The target is a DUF4180 domain-containing protein from Alphaproteobacteria, and the sequence here may be just one domain of it. Its binding site is mostly helical, mixing acidic, polar and aromatic side chains, with some contributions from loops. All structures and binding outcomes here are computed, not measured.

Target sequence: MTHLETLHDTPVLVFEAEGPKLDEHSVNDVLSEAWSADATWLAIPLERLAPGFLDLKTRMAGEVIQKFTNYRVGVAFVGDVTPWTGASTSLRDFVRESNRGRAVWFVLDRAEFEARLADTCASAT

The starting minibinder, 84 residues long: SYFLSESEKKLFNKIKEIAKEYYGEASDEEIKKAVKFIYKEMDKYDLEELVKRLEELEEELKSEIGEKAYNAVKRMLNKPLANQ

Predicted structure:
Amino acid sequence: MTHLETLHDTPVLVFEAEGPKLDEHSVNDVLSEAWSADATWLAIPLERLAPGFLDLKTRMAGEVIQKFTNYRVGVAFVGDVTPWTGASTSLRDFVRESNRGRAVWFVLDRAEFEARLADTCASAT
Amino acid sequence: SYFLSESEKKLFNKIKEIAKEYYGEASDEEIKKAVKFIYKEMDKYDLEELVKRLEELEEELKSEIGEKAYNAVKRMLNKPLANQ
Repeated sequence: MTHLETLHDTPVLVFEAEGPKLDEHSVNDVLSEAWSADATWLAIPLERLAPGFLDLKTRMAGEVIQKFTNYRVGVAFVGDVTPWTGASTSLRDFVRESNRGRAVWFVLDRAEFEARLADTCASAT
Repeated sequence: SYFLSESEKKLFNKIKEIAKEYYGEASDEEIKKAVKFIYKEMDKYDLEELVKRLEELEEELKSEIGEKAYNAVKRMLNKPLANQ
């Protein structure tokens, strides 16, 4: 299940915790839903990530994120990633570098996502 | 529509809406073909390449998926997904 919300003048497709898992095989369905809703950003809770998504050795996150990047869709992964970043220096570095950018964010919760989105939209003006 | 996934049905309905609003009603068969074309191309191409392919294959695609569905897809894909 998903629903559209306008956050800081940005149409965001918000994913509910229940539903199909995101992986390299389902990413085109997510892009299709973004077009269907006129969304430019995705907010995806960690519960929607397939097993192994946050394990960089699977290459799942890299492939999925590259697809979103290639289709110019912003994505925020919402939830506490410290269980994974605490176990993997490579993931910690990846999350940090992603969060320095404008299109791929790992955020703790909705409030952090909204704050970053507000800062990004203000800077683009 | 028959044999479409839930996400494909949403895309089908979006294309139908754009066509009706800007270009005229396209047939369900034409829109279904457009959805299948988009999914096939998404496996191979990024957005910029996909838009370029739509332009390069314009006459062939209009013949295959119809002018109204073609124009609706082109409009949909040229709309920025992320602002910046």

Each mutant is made from, and compared with, the best binder so far, called the template.

With isoleucine in place of Leu47 and valine in place of Leu81, how well does this binder bind? About as well as before, by prediction, so the template stays. Ile47 in helix 3 keeps the contacts with target Asn70 and Tyr71 and adds Arg72, which Val81 in helix 4 still meets. These similar hydrophobic side chains seem to do the same job.

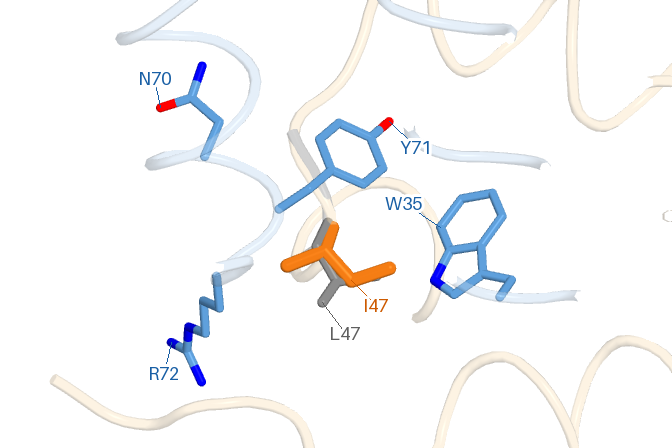
Isoleucine (orange) in place of Leu47 (gray), with target Trp35, Asn70, Tyr71 and Arg72 (blue). Dashes in these pictures mark polar contacts in a single prediction; the description keeps to bonds found in a majority of the models.

Does glycine in place of Glu41 help, hurt or make no difference? It hurts predicted binding badly, leaving no reliable placement for the binder. Glu41 only grazes target Tyr71, so contacts explain little; flexible glycine may destabilize binder helix 2.

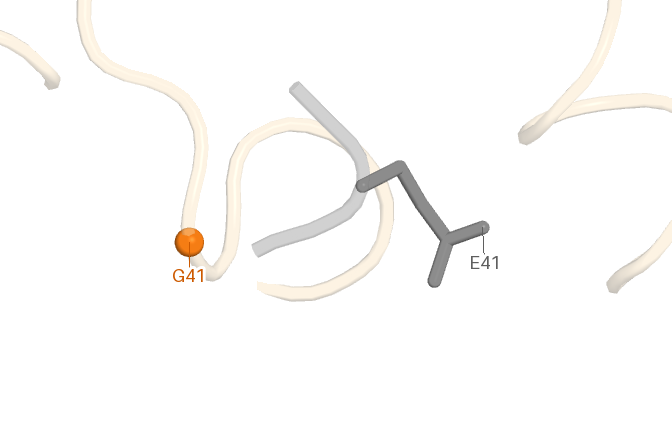
Glycine in place of Glu41, overlaid on the template's pose, with no target residue near enough to draw.

Consider asparagine in place of Ser5 and valine in place of Ile31. Do they raise, lower or preserve binding? They raise it in the model, and this mutant becomes the template. Loop residue 5 goes from brushing target Asp29 to hydrogen bonding with it, perhaps through the amide's longer reach. Binder position 31, in helix 2, has no lasting contact either way, though it may contribute.

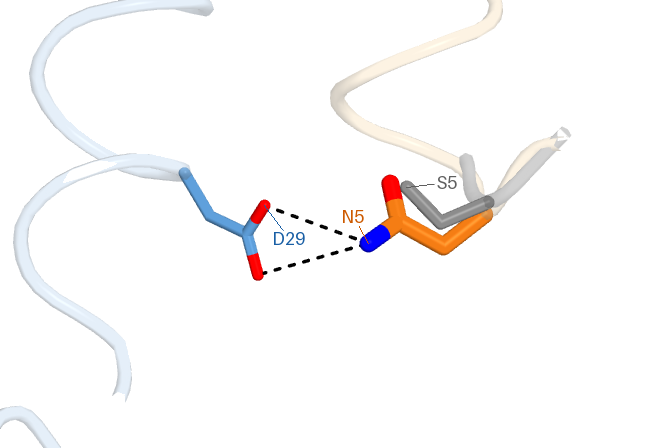
Asparagine in place of Ser5, with target Asp29.

Is a mutant with methionine in place of Leu4 and isoleucine in place of Leu50 worth synthesizing for tighter binding? Likely yes: predicted binding improves, and both mutations are carried forward. Ile50 in helix 3 rests against target Tyr71, which leucine hardly reaches, while loop position 4 remains unengaged. Better packing may outweigh the loss of binder Leu47's backbone hydrogen bond to target Asn70, but neither mutation is tested alone.

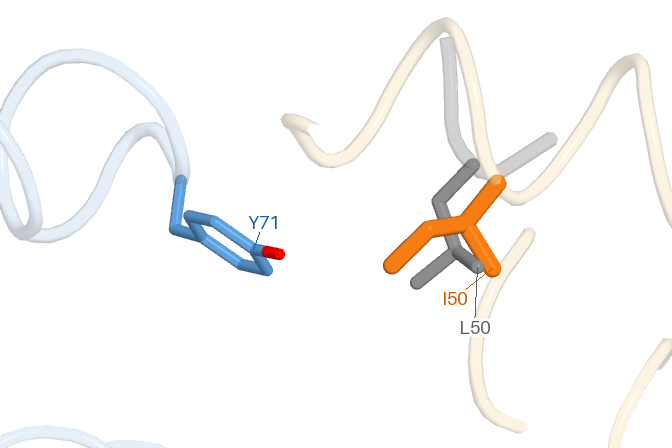
Isoleucine in place of Leu50, with target Tyr71.

How does binding fare with isoleucine in place of Ser7 and glutamine in place of Glu41? It is expected to stay about the same, and the template stands. Ile7 in helix 1 still lies against target Asp29 and Glu33 but lacks serine's hydrogen bonds, and binder Asn5 loses its own. Gln41 remains peripheral. The contacts do not explain this tolerance.

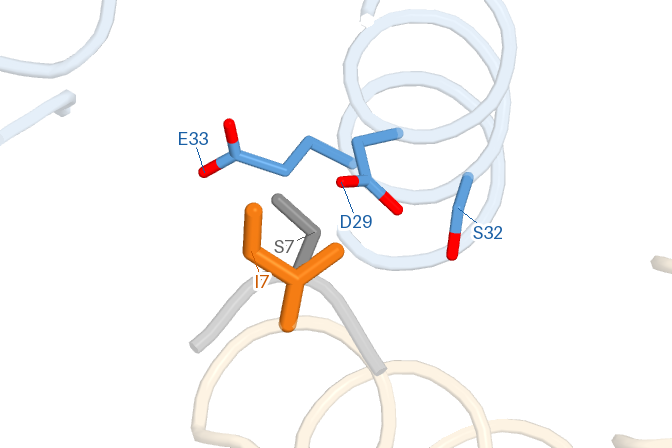
Isoleucine in place of Ser7, with target Asp29, Ser32 and Glu33.

How would you rate serine in place of Met42 with isoleucine in place of Ala82: helpful, harmful or neutral? Harmful, by prediction. Met42 in helix 2 nestles among target Asn28, Leu31, Trp35 and Tyr71. Serine hydrogen bonds to Asn28 but gives up Leu31 and Trp35, plausibly leaving a hydrophobic patch underfilled. Binder position 82 stays at the fringe.

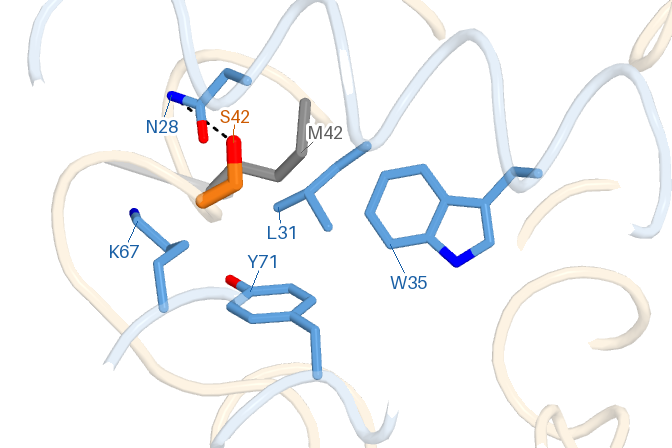
Serine in place of Met42, with target Asn28, Leu31, Trp35, Lys67 and Tyr71.

Take methionine in place of Lys79. Does binding rise, fall or hold? It holds in the model, and the template is unchanged. Helix 4 loses its salt bridge to target Asp38, suggesting that this charge pair adds little.

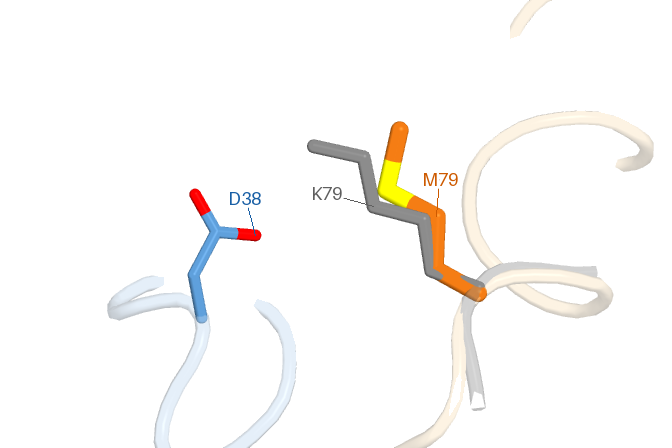
Methionine in place of Lys79, with target Asp38.

Would tryptophan in place of Leu11 and asparagine in place of Lys79 be worth making? No, predicted binding is far weaker. From helix 1, Trp11 presses against target Ser32 and Trp35, while binder Ile38 and Met76 lose contact with Trp35. Asn79 drops the salt bridge, but that loss is tolerated with methionine, so crowding by the large ring is the likelier cause.

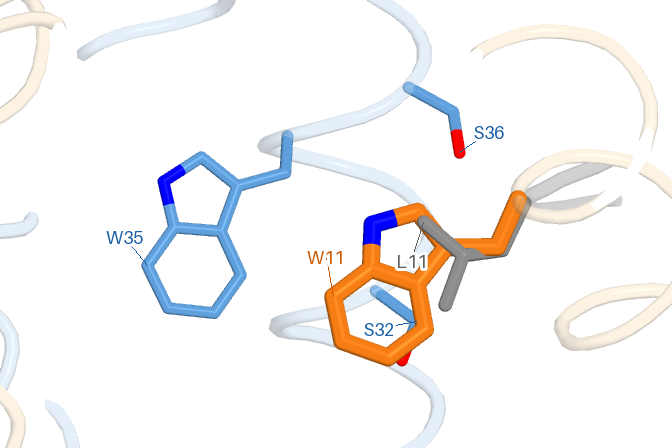
Tryptophan in place of Leu11, with target Ser32, Trp35 and Ser36.

With arginine in place of Leu47, how well does the binder hold on? Less well than before, the model predicts. Contact with target Tyr71 persists, though binder Lys10 loses a backbone hydrogen bond to target Ser36. A charged side chain may suit this aromatic neighborhood less than leucine or isoleucine does.

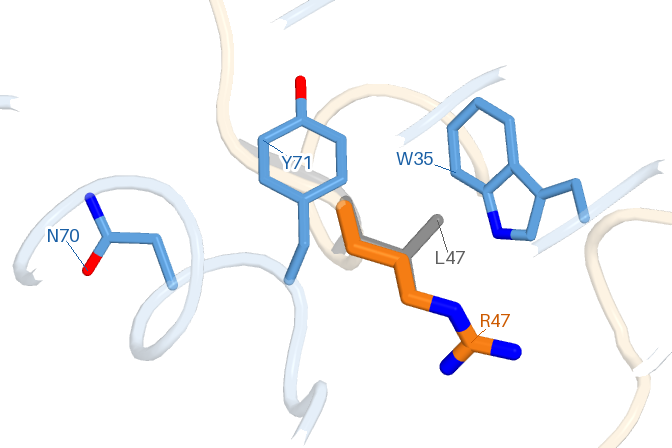
Arginine in place of Leu47, with target Trp35, Asn70 and Tyr71.

Do leucine in place of Met42 and proline in place of Asp43 help, hurt or change nothing? They are predicted to hurt greatly. Leu42 misses target Leu31, while Pro43 loses aspartate's hydrogen bond to target Asn28, from which binder Tyr39 also withdraws. Proline may distort helix 2, but the two effects cannot be separated.

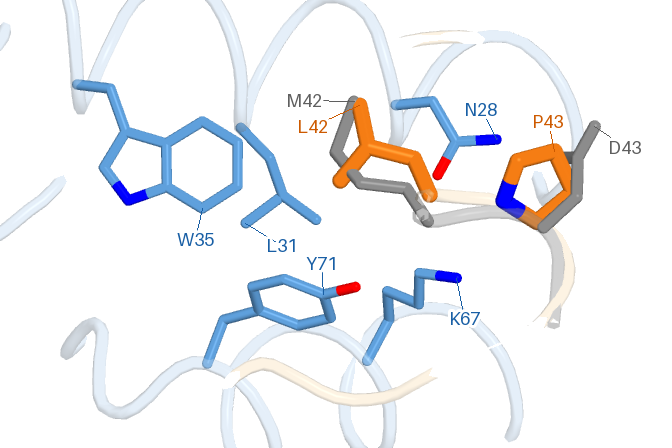
Leucine in place of Met42 and proline in place of Asp43, with target Asn28, Leu31, Trp35, Lys67 and Tyr71.

Consider tyrosine in place of Asn5 and histidine in place of Ser7. Is binding raised, lowered or preserved? Lowered, by prediction. Tyr5 lets go of target Asp29; His7 hydrogen bonds to it instead but abandons target Glu33. Rings may fit this acidic patch less neatly than smaller side chains.

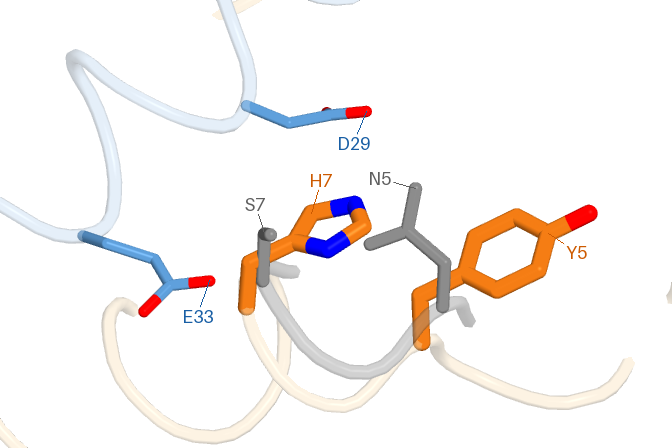
Tyrosine in place of Asn5 and histidine in place of Ser7, with target Asp29 and Glu33.

For tighter binding, is it worth synthesizing lysine in place of Glu41 with tyrosine in place of Asp43? No, this mutant is computed to be far worse. Its position on the target is too uncertain for contacts to be read. Removing the aspartate that bonds to target Asn28 may matter, as may the charge reversal.

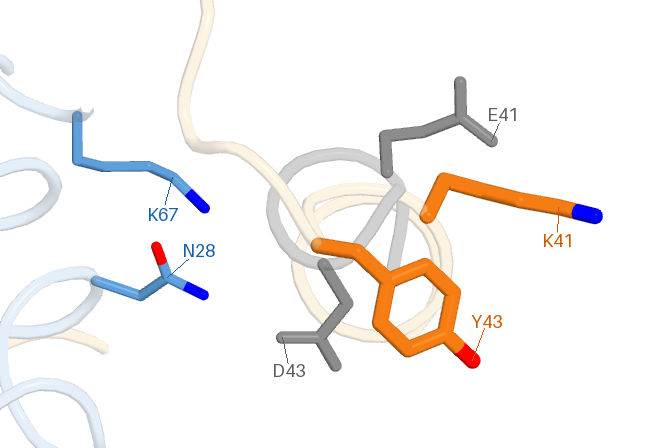
Lysine in place of Glu41 and tyrosine in place of Asp43, overlaid on the template's pose, with target Asn28 and Lys67.

After putting histidine in place of Glu48 and glutamine in place of Asn83, how good is binding? Predicted to be much as before, so neither is kept. Helix 3 loses Glu48's salt bridge to target Arg72, and loop residue 83 loses a faint contact with that arginine. This bridge, too, appears dispensable.

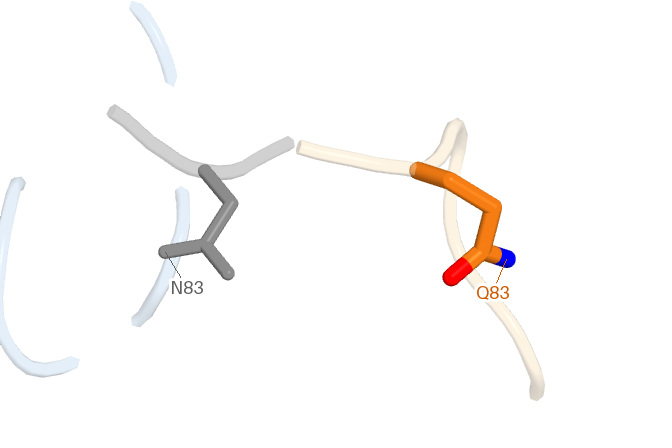
Glutamine in place of Asn83, with the template overlaid on the mutant's pose and no target residue near enough to draw.

Is phenylalanine in place of Leu81 helpful, harmful or neutral? Neutral in the model, and leucine stays. The ring retains target Trp35 and Arg72 and also reaches Thr40 and Val73, a reminder that broader contact need not bring a gain.

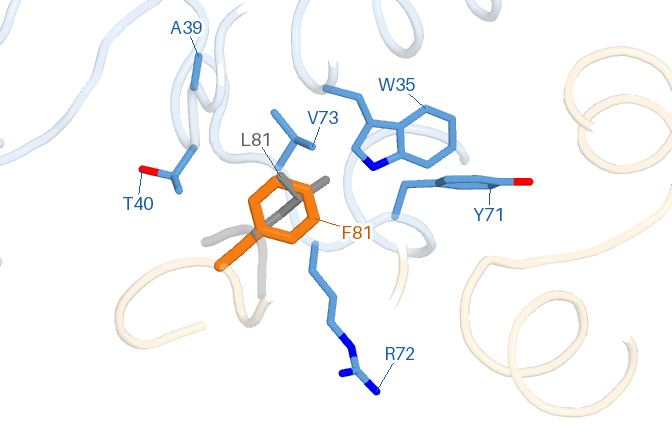
Phenylalanine in place of Leu81, with target Trp35, Ala39, Thr40, Tyr71, Arg72 and Val73.

Take leucine in place of Tyr39 and glutamine in place of Asp43. Do they strengthen, weaken or preserve binding? They weaken predicted binding sharply. Tyr39 in helix 2 lies across target Asn28, Asp29 and Ser32, hydrogen bonding to Asp29 and Ser32 as leucine's side chain cannot. Gln43 only skims Asn28. Either loss could undo this polar network.

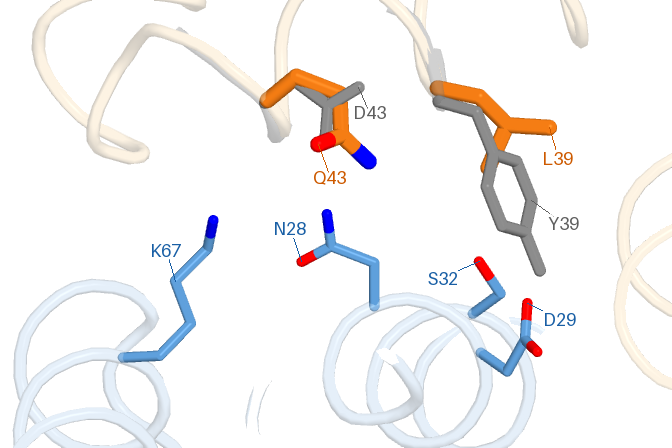
Leucine in place of Tyr39 and glutamine in place of Asp43, with target Asn28, Asp29, Ser32 and Lys67.

Is alanine in place of Pro80 worth making for a tighter grip? Likely yes: modelled binding improves, and this becomes the template. Proline makes no lasting contact and alanine only brushes target Trp35 and Arg72, but binder Leu81 gains a backbone hydrogen bond to Arg72, and binder Asn83 settles against target Thr40. Removing proline may let the end of helix 4 sit better.

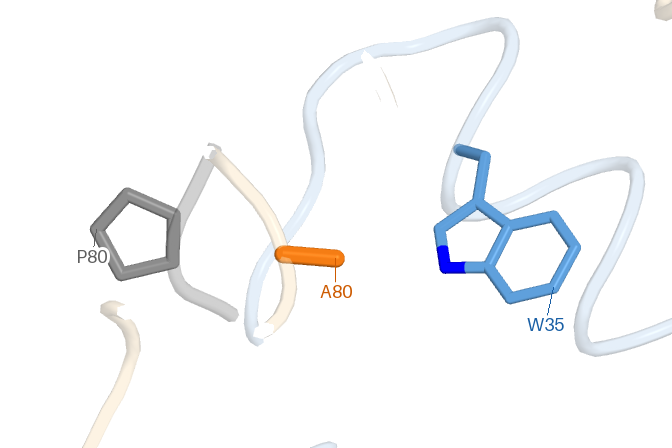
Alanine in place of Pro80, with target Trp35.

With aspartate in place of Lys10 and threonine in place of Asp43, how well does it bind? Far less well, by prediction. Helix 1 loses Lys10's salt bridge to target Glu33 and backbone hydrogen bond to Ser36, Thr43 leaves target Asn28, and the binder shifts. Asp10 may be repelled by the acidic surface, though either mutation could be responsible.

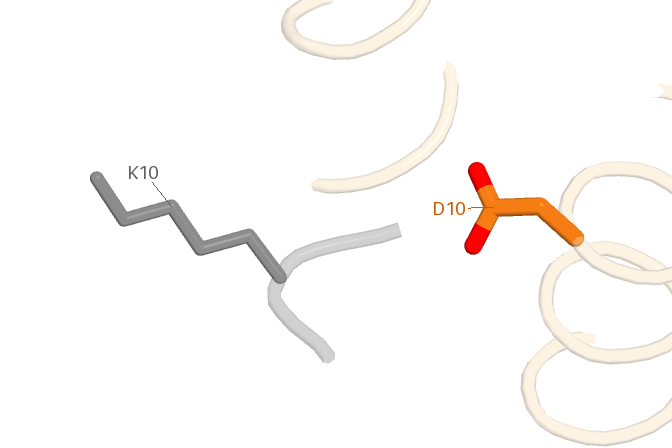
Aspartate in place of Lys10, with the template overlaid on the mutant's pose and no target residue near enough to draw.

The best design overall carries Met4, Asn5, Val31, Ile50 and Ala80. It is predicted to bind far better than the starting binder, with a confidently modelled interface.

Its sequence: SYFMNESEKKLFNKIKEIAKEYYGEASDEEVKKAVKFIYKEMDKYDLEEIVKRLEELEEELKSEIGEKAYNAVKRMLNKALANQ

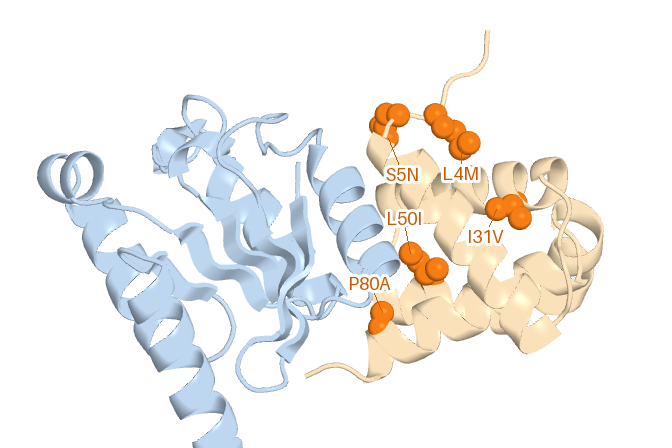
The final complex, with the target pale blue, the binder pale orange and the changed side chains as orange spheres.

The predictions favor a binder that covers target Trp35 and Tyr71 with hydrophobic side chains: Ile38, Met76 and Leu77 at the former, Leu47 and Ile50 at the latter, and the long Met42 spanning both. Target Asn28, Asp29 and Ser32 appear to want hydrogen bonding partners, supplied by binder Asn5, Tyr39 and Asp43, while target Glu33 pairs with the binder's positive Lys10. Every mutant lacking Asp43 fares far worse, although each carries another mutation. Alanine is preferred to proline at binder position 80, whereas position 81 accepts various hydrophobic residues and the salt bridges from positions 48 and 79 seem optional.

In the binder, the predictions argue against glycine at 41 and arginine at 47. Less certainly, because the mutations come in pairs, they also discourage rings at 5 and 7, an acid at 10, a bulky residue at 11, leucine at 39, a small polar residue at 42 and proline at 43.